Scientist: The target is a DUF1918 domain-containing protein from Actinomycetes.

Target sequence: MKANVGDWLVIKGTTTERSDQRGLITEVHSADGSPPYVVRWLATGHVATVVPGPDAIVVTPEEQQAADKRAQERAAHRGTND

Starting minibinder: SRRIRRYARRLRRDPSDPEALREVLRAARRAGFPYDEDVRENLRYFRDQGSEAGIIYFLSIVFGEQ

Structure prediction before any mutation:
């Protein structure tokens, strides 16, 4: 796993009612982008040094923005053809 | 390594194993964990995965091995 400062660490929730947990990667101390990462969890603001587990993925800011745009478009989408 | 597997087994059995935990905390400072609390939280996370394999993976990063 490789990551850069500004990427997002996303951890899948443990139940269908629990949202994915997102943390901003604020520090990467390895030369090759390997873990551990310093992460600020979005929901709590808590900052910790983390080794990502198998339920974690790295999402670039560009990927996150693209996913947000697609979700926004789907939520707003209606078949309004004239 | 045998050392990593041995420590992983001990920490799976007893997350407060004094020898294993001491060595993990010591190595973790070199691996970029300045706070023991974060190391303990990571150990708990991998231990909660339910197998020794997750702990071995975490320790391989802490000790700088595969």
């Amino acid at each position: 796993m490789k990551a850069n400062v500004g990427d997002w660490l996303v951890i899948k929730g443990t139940t269908t009612e629990r949202s994915d947990q997102r943390g901003l990667i604020t520090e990467v101390h390895s030369a090759d982008g390997s873990p551990p990462y310093v992460v600020r969890w979005l929901a709590t603001g808590h900052v910790a040094t983390v080794v990502p587990g198998p339920d974690a993925i790295v999402v670039t800011p560009e990927e996150q923005q693209a996913a947000d745009k697609r979700a926004q478009e789907r939520a707003a989408h209606r078949g309004t053809n004239d | 390594s045998r050392r990593i597997r041995r420590y992983a087994r001990r920490l799976r059995r007893d997350p407060s194993d004094p020898e294993a935990l001491r060595e993990v905390l010591r190595a973790a400072r070199r691996a970029g964990f300045p706070y023991d609390e974060d190391v303990r939280e990571n150990l708990r996370y991998f231990r909660d995965q339910g197998s020794e394999a997750g702990i071995i993976y975490f320790l391989s990063i802490v000790f700088g091995e595969q």

Colleague: Every structure and change in binding here is computed, not measured.

Scientist: Is changing the binder's glycine 32 to leucine likely to harm binding?

Colleague: No, it's likely neutral. This loop glycine grazes target Pro36 and Thr49, and leucine only brushes that threonine, so the extra bulk seems to find little use. The starting design remains the parent sequence.

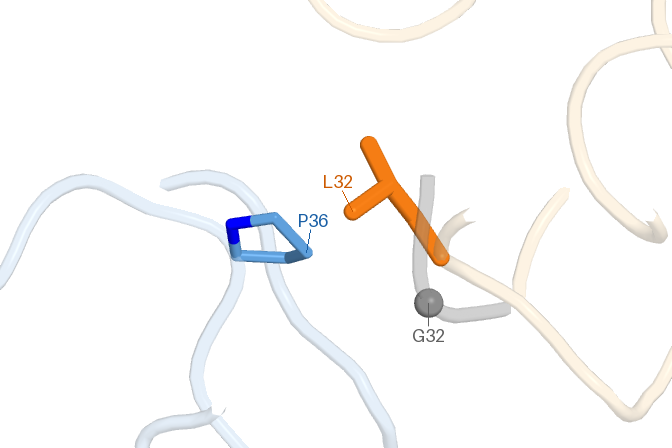
Glycine 32 to leucine near target Pro36, with the old residue gray, the new one orange and the target blue. Dashes in these pictures mark polar contacts in a single prediction; only those that persist from model to model count as bonds in the text.

Scientist: Are phenylalanine 33 to methionine, aspartate 38 to threonine and isoleucine 61 to methionine together likely to strengthen binding?

Colleague: No, they probably weaken it greatly. Phe33 rests against target Pro36, Thr49 and Val51, Asp38 hydrogen-bonds to that threonine's backbone, and Ile61 meets the same valine. The mutant can't be placed reliably, and no single edit can be blamed.

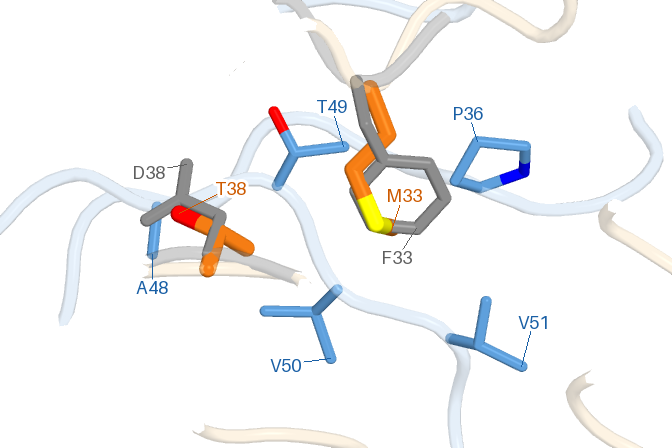
Phenylalanine 33 to methionine and aspartate 38 to threonine, overlaid on the parent's pose by target Pro36, Thr49 and Val51.

Scientist: Tell me what alanine 31 to glutamate with isoleucine 61 to threonine does to predicted affinity.

Colleague: It lowers it. Ala31 skims target Pro36 and Ile61 sits against target Val51. Polar replacements may suit those nonpolar neighbors poorly, though the mutant's position is uncertain.

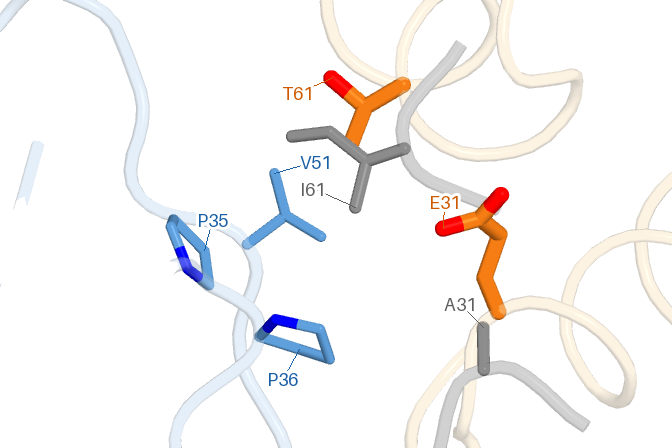
Isoleucine 61 to threonine and alanine 31 to glutamate, with target Pro35, Pro36 and Val51.

Scientist: Take phenylalanine 33 to alanine, tyrosine 57 to isoleucine and phenylalanine 58 to arginine. Is predicted binding stronger or weaker?

Colleague: Much weaker. All three original rings gather around target Val51, and the mutant has no dependable placement. Removing them and adding a charge probably dismantles a hydrophobic pocket for that valine.

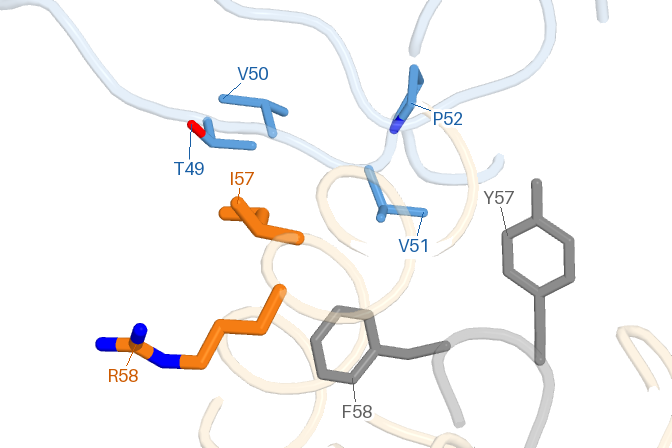
Tyrosine 57 to isoleucine and phenylalanine 58 to arginine, overlaid on the parent's pose by target Val50 and Val51.

Scientist: Is phenylalanine 33 to asparagine with tyrosine 57 to valine likely to hurt binding?

Colleague: Yes, likely by a lot. Two of the rings around target Val51 give way to smaller side chains, one polar, which presumably cover it less well. The new contacts can't be assigned with confidence.

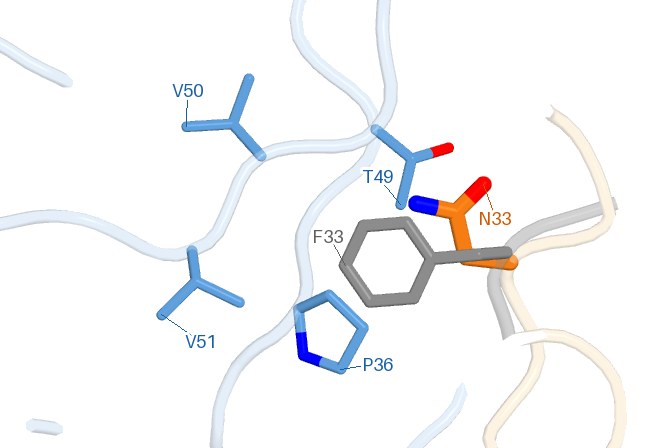
Phenylalanine 33 to asparagine, overlaid on the parent's pose by target Pro36, Thr49 and Val51.

Scientist: Is tyrosine 35 to arginine likely to strengthen binding?

Colleague: Yes, likely. The loop tyrosine has no lasting contact, while arginine lightly touches target Val47. Elsewhere, binder Glu41 settles against target His46, and binder Tyr45 gains contact with target Ile11 and a hydrogen bond to target Gly53's backbone. The benefit may therefore be indirect. This mutant becomes the parent sequence.

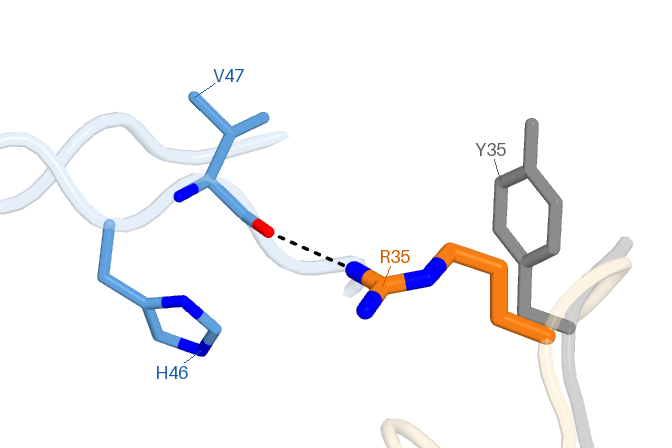
Tyrosine 35 to arginine, with target His46 and Val47.

Scientist: What do glutamine 49 to asparagine, glutamate 52 to valine and isoleucine 61 to valine do to affinity?

Colleague: They're predicted to lower it. Binder position 49 loses its faint contact with target Pro54 and Asp55, position 52 stays disengaged, and Val61 still meets target Val51. Binder Tyr45 also loses its recent gains, which may contribute.

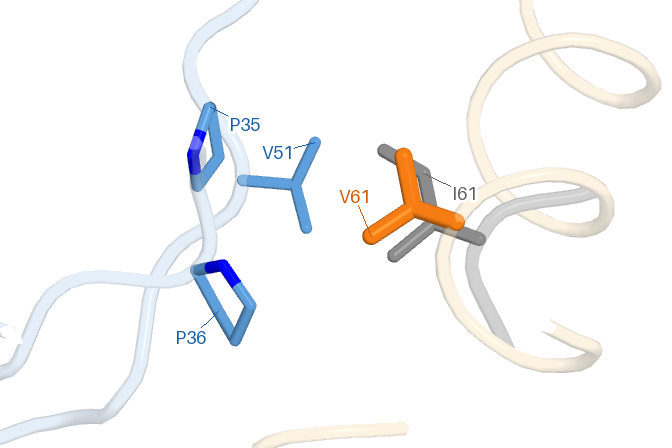
Isoleucine 61 to valine, with target Pro35, Pro36 and Val51.

Scientist: Pick the word for modelled binding after tyrosine 45 to asparagine and phenylalanine 46 to serine: stronger or weaker?

Colleague: Weaker, by a wide margin. Between them, these third-helix rings cover target Ile11, Val51, Gly53 and Asp55, with Tyr45 supplying hydrogen bonds too. Neither replacement holds a contact, probably for lack of reach. Binder Gln49 now leans on target Pro54, but Glu41 stops nestling against target His46.

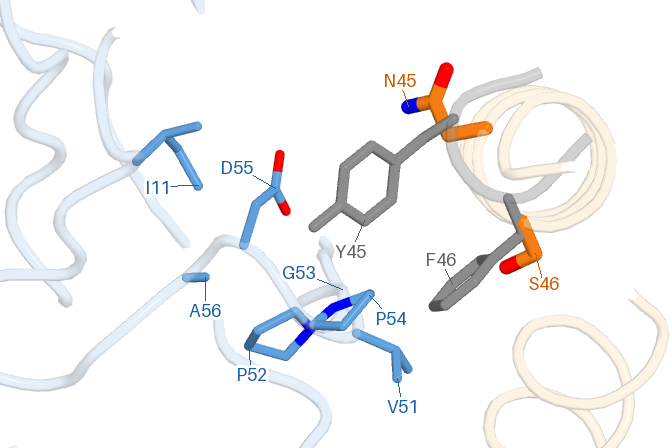
Tyrosine 45 to asparagine and phenylalanine 46 to serine, with target Ile11, Val51, Gly53 and Asp55.

Scientist: Is isoleucine 61 to valine alone likely to be harmful?

Colleague: Yes, likely harmful. Both residues reach target Val51 from the fourth helix, so the contacts don't explain it. Valine is one carbon smaller and may fit less snugly.

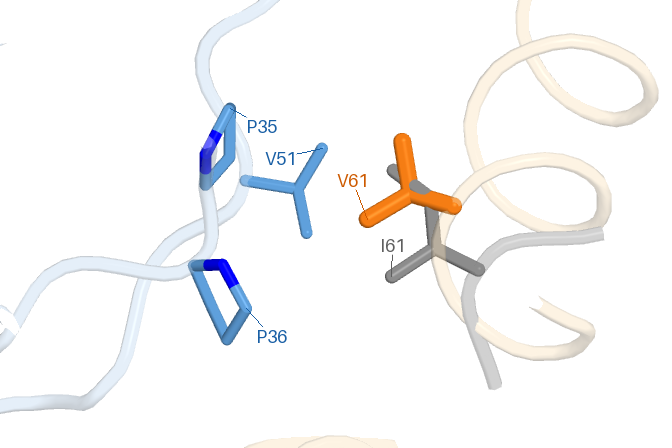
Isoleucine 61 to valine beside target Pro35, Pro36 and Val51.

Scientist: Should we expect stronger binding from glycine 32 to leucine, glutamate 41 to asparagine and glutamine 49 to tyrosine?

Colleague: No, they probably weaken it. Glu41 touches and hydrogen-bonds to target His46, while the shorter, neutral asparagine does neither. That loss may outweigh new contacts from binder Leu32 to target His29 and binder Tyr45 to target Pro52. Tyr49 merely grazes target Asp55.

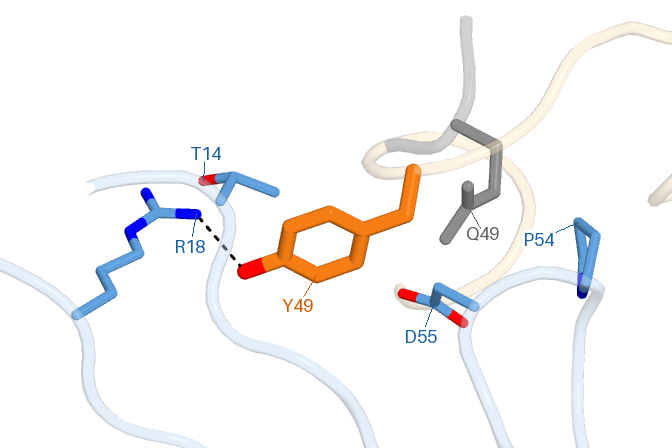
Glutamine 49 to tyrosine, with target Thr14, Arg18, Pro54 and Asp55.

Scientist: Tell me how serine 51 to glycine, glutamate 52 to alanine and isoleucine 61 to valine affect affinity.

Colleague: Computed affinity falls. Binder positions 51 and 52 hold no contact before or after, and Val61, costly by itself, still meets target Val51. Binder Glu41 no longer rests against target His46, and Tyr45 loses target Ile11 and its bond to target Gly53, suggesting a shifted fit.

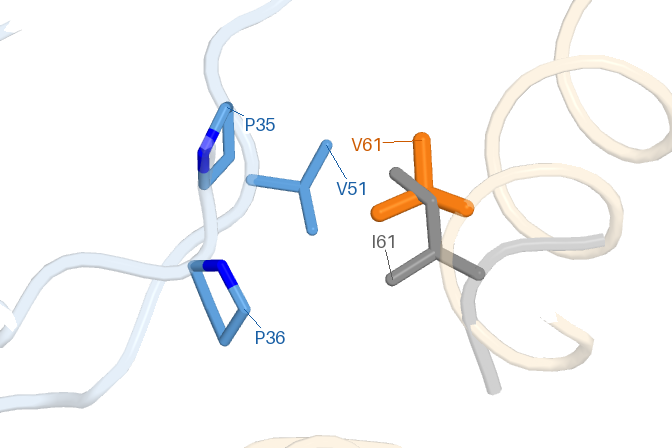
Isoleucine 61 to valine near target Pro35, Pro36 and Val51.

Scientist: With aspartate 38 to glutamate and phenylalanine 46 to leucine, is expected binding stronger or weaker?

Colleague: Far weaker, with no trustworthy bound arrangement. Asp38 lies against target Ala48 and bonds to target Thr49's backbone, while Phe46 covers target Val51 and Gly53. Glutamate keeps the charge but may overshoot, and leucine lacks the flat ring. Either could matter.

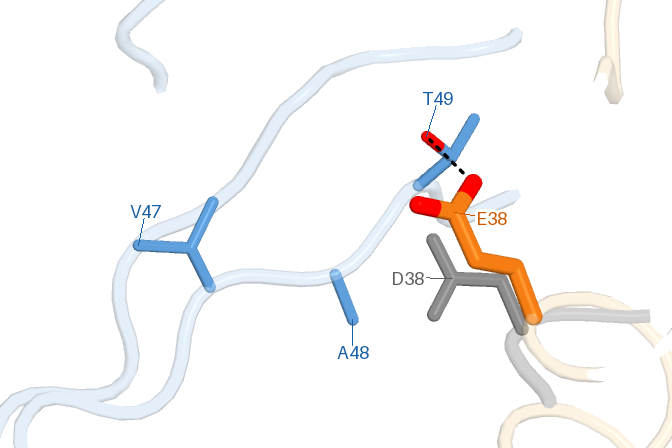
Aspartate 38 to glutamate, with target Val47, Ala48 and Thr49.

Scientist: Is glutamate 65 to histidine likely to damage binding?

Colleague: Yes, it probably does. Glu65, in the binder's tail, has no persistent contact, and histidine just brushes target Pro35 and Pro36. Those contacts leave the loss unexplained.

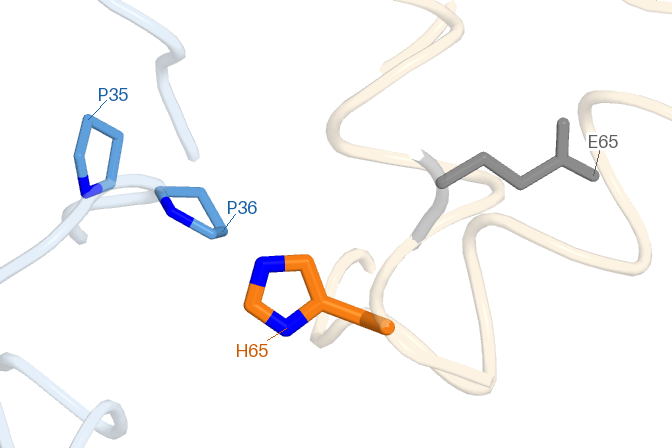
Glutamate 65 to histidine by target Pro35 and Pro36, with the parent overlaid on the mutant's pose.

Scientist: Are phenylalanine 46 to histidine and glutamine 49 to asparagine likely to strengthen binding?

Colleague: Yes, likely. The binder's new His46 gives up target Gly53 but stays against target Val51 and adds a hydrogen bond to its backbone. A ring with polar nitrogens plausibly suits that spot, though neither edit is isolated. Asn49 keeps only a light touch on target Asp55, and binder Tyr45 gains target Pro52. Both edits join the parent sequence.

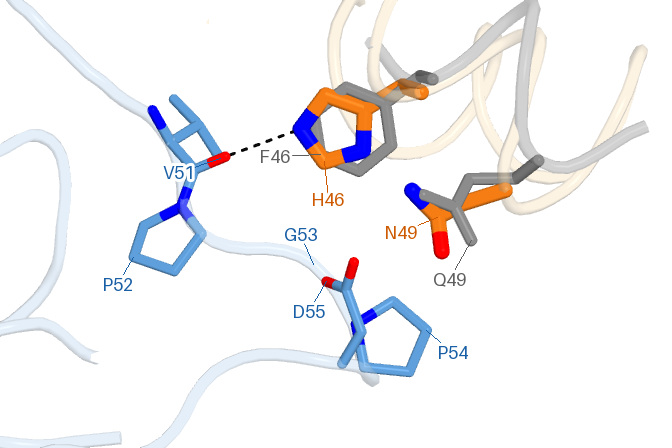
Phenylalanine 46 to histidine and glutamine 49 to asparagine, with target Val51 through Asp55.

Scientist: What does phenylalanine 33 to threonine with tyrosine 45 to methionine do to predicted affinity?

Colleague: It lowers it sharply, and the mutant's placement becomes unclear. Threonine probably can't span target Pro36, Thr49 and Val51 as Phe33 does, and methionine can't reproduce Tyr45's hydrogen bonds to target Gly53 and Asp55.

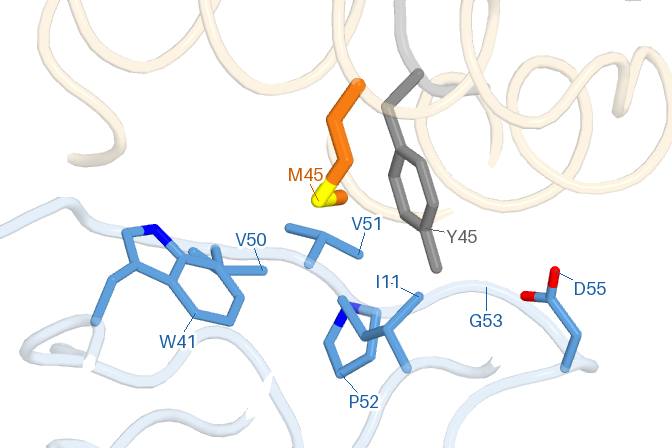
Tyrosine 45 to methionine, with target Ile11, Pro52, Gly53 and Asp55.

Scientist: Consider proline 34 to arginine, glycine 50 to phenylalanine and isoleucine 61 to valine. Stronger or weaker?

Colleague: Stronger, by prediction. Pro34 and Gly50 have no regular partners, whereas Arg34 forms a salt bridge with target Glu27 and Phe50 lies across target Gly53, Pro54 and Asp55. Val61 still meets target Val51, while binder His46 keeps only its hydrogen bond there. Since Val61 alone is unfavorable in an earlier parent, the other edits probably supply the gain. All three enter the parent sequence.

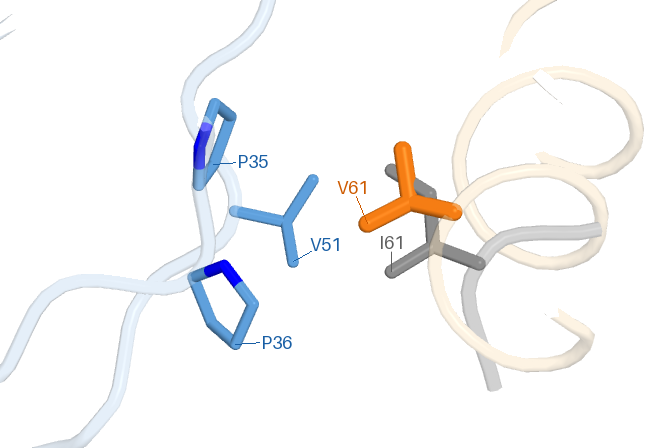
Isoleucine 61 to valine alongside target Pro35, Pro36 and Val51.

Scientist: Are phenylalanine 33 to arginine, tyrosine 45 to leucine and phenylalanine 50 to histidine likely to harm binding?

Colleague: Yes, likely severely. No reliable bound structure emerges, so the reasons are tentative. Arginine brings charge to where Phe33 meets target Pro36 and Val51, leucine lacks Tyr45's hydrogen-bonding hydroxyl, and histidine offers target Pro54 a more polar ring.

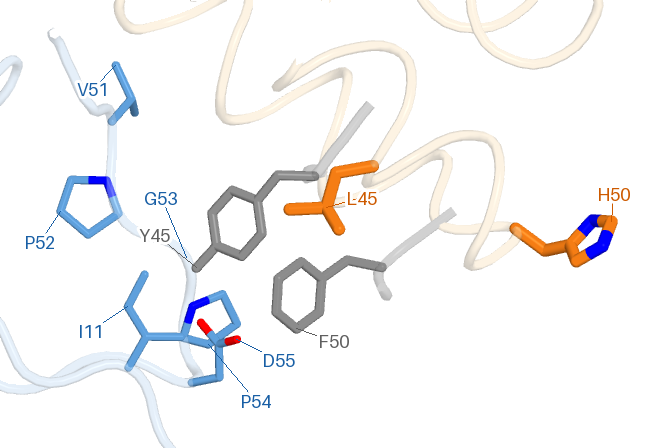
Tyrosine 45 to leucine and phenylalanine 50 to histidine, overlaid on the parent's pose by target Ile11 and Val51 through Asp55.

Scientist: Which design comes out best overall?

Colleague: The current parent sequence, carrying Arg34, Arg35, His46, Asn49, Phe50 and Val61. It's predicted to bind far better than the starting design, with a confidently modelled interface.

Its sequence: SRRIRRYARRLRRDPSDPEALREVLRAARRAGFRRDEDVRENLRYHRDNFSEAGIIYFLSVVFGEQ

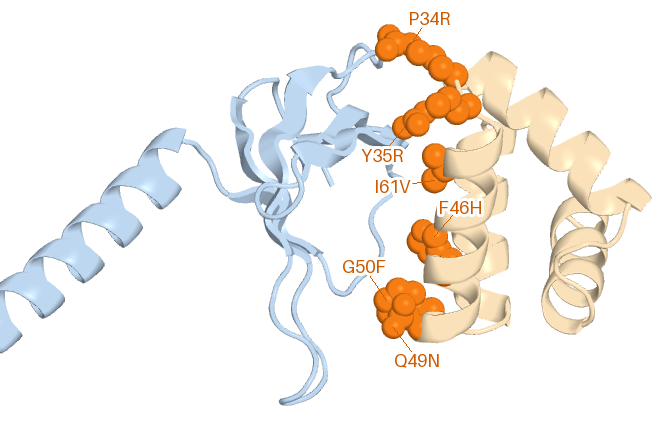
The final complex, with the target pale blue, the binder pale orange and side chains that differ from the start as orange spheres.

Scientist: So what does this target want from a binder?

Colleague: The predictions favor a hydrophobic pocket around target Val51, built from binder Phe33, Tyr57, Phe58 and a branched nonpolar residue at 61, where isoleucine beats valine in the direct comparison.

They also favor polar side chains that hydrogen-bond to the target's backbone. In the final model, binder Arg35 bonds to target Val47, Asp38 to target Thr49, Asn42 to target Thr49 and Val51, and binder His46 to target Val51. The target's loop from Pro52 to Asp55 suits aromatic rings, namely binder Tyr45, which also forms hydrogen bonds, and Phe50. Binder Arg34 and Glu41 provide charged partners for target Glu27 and His46, respectively.

The predictions argue against shrinking the pocket residues or making them polar, stripping the rings from binder positions 45 and 46, or replacing Asp38. Most of those warnings come from combined edits, so they identify sensitive regions more firmly than individual residues.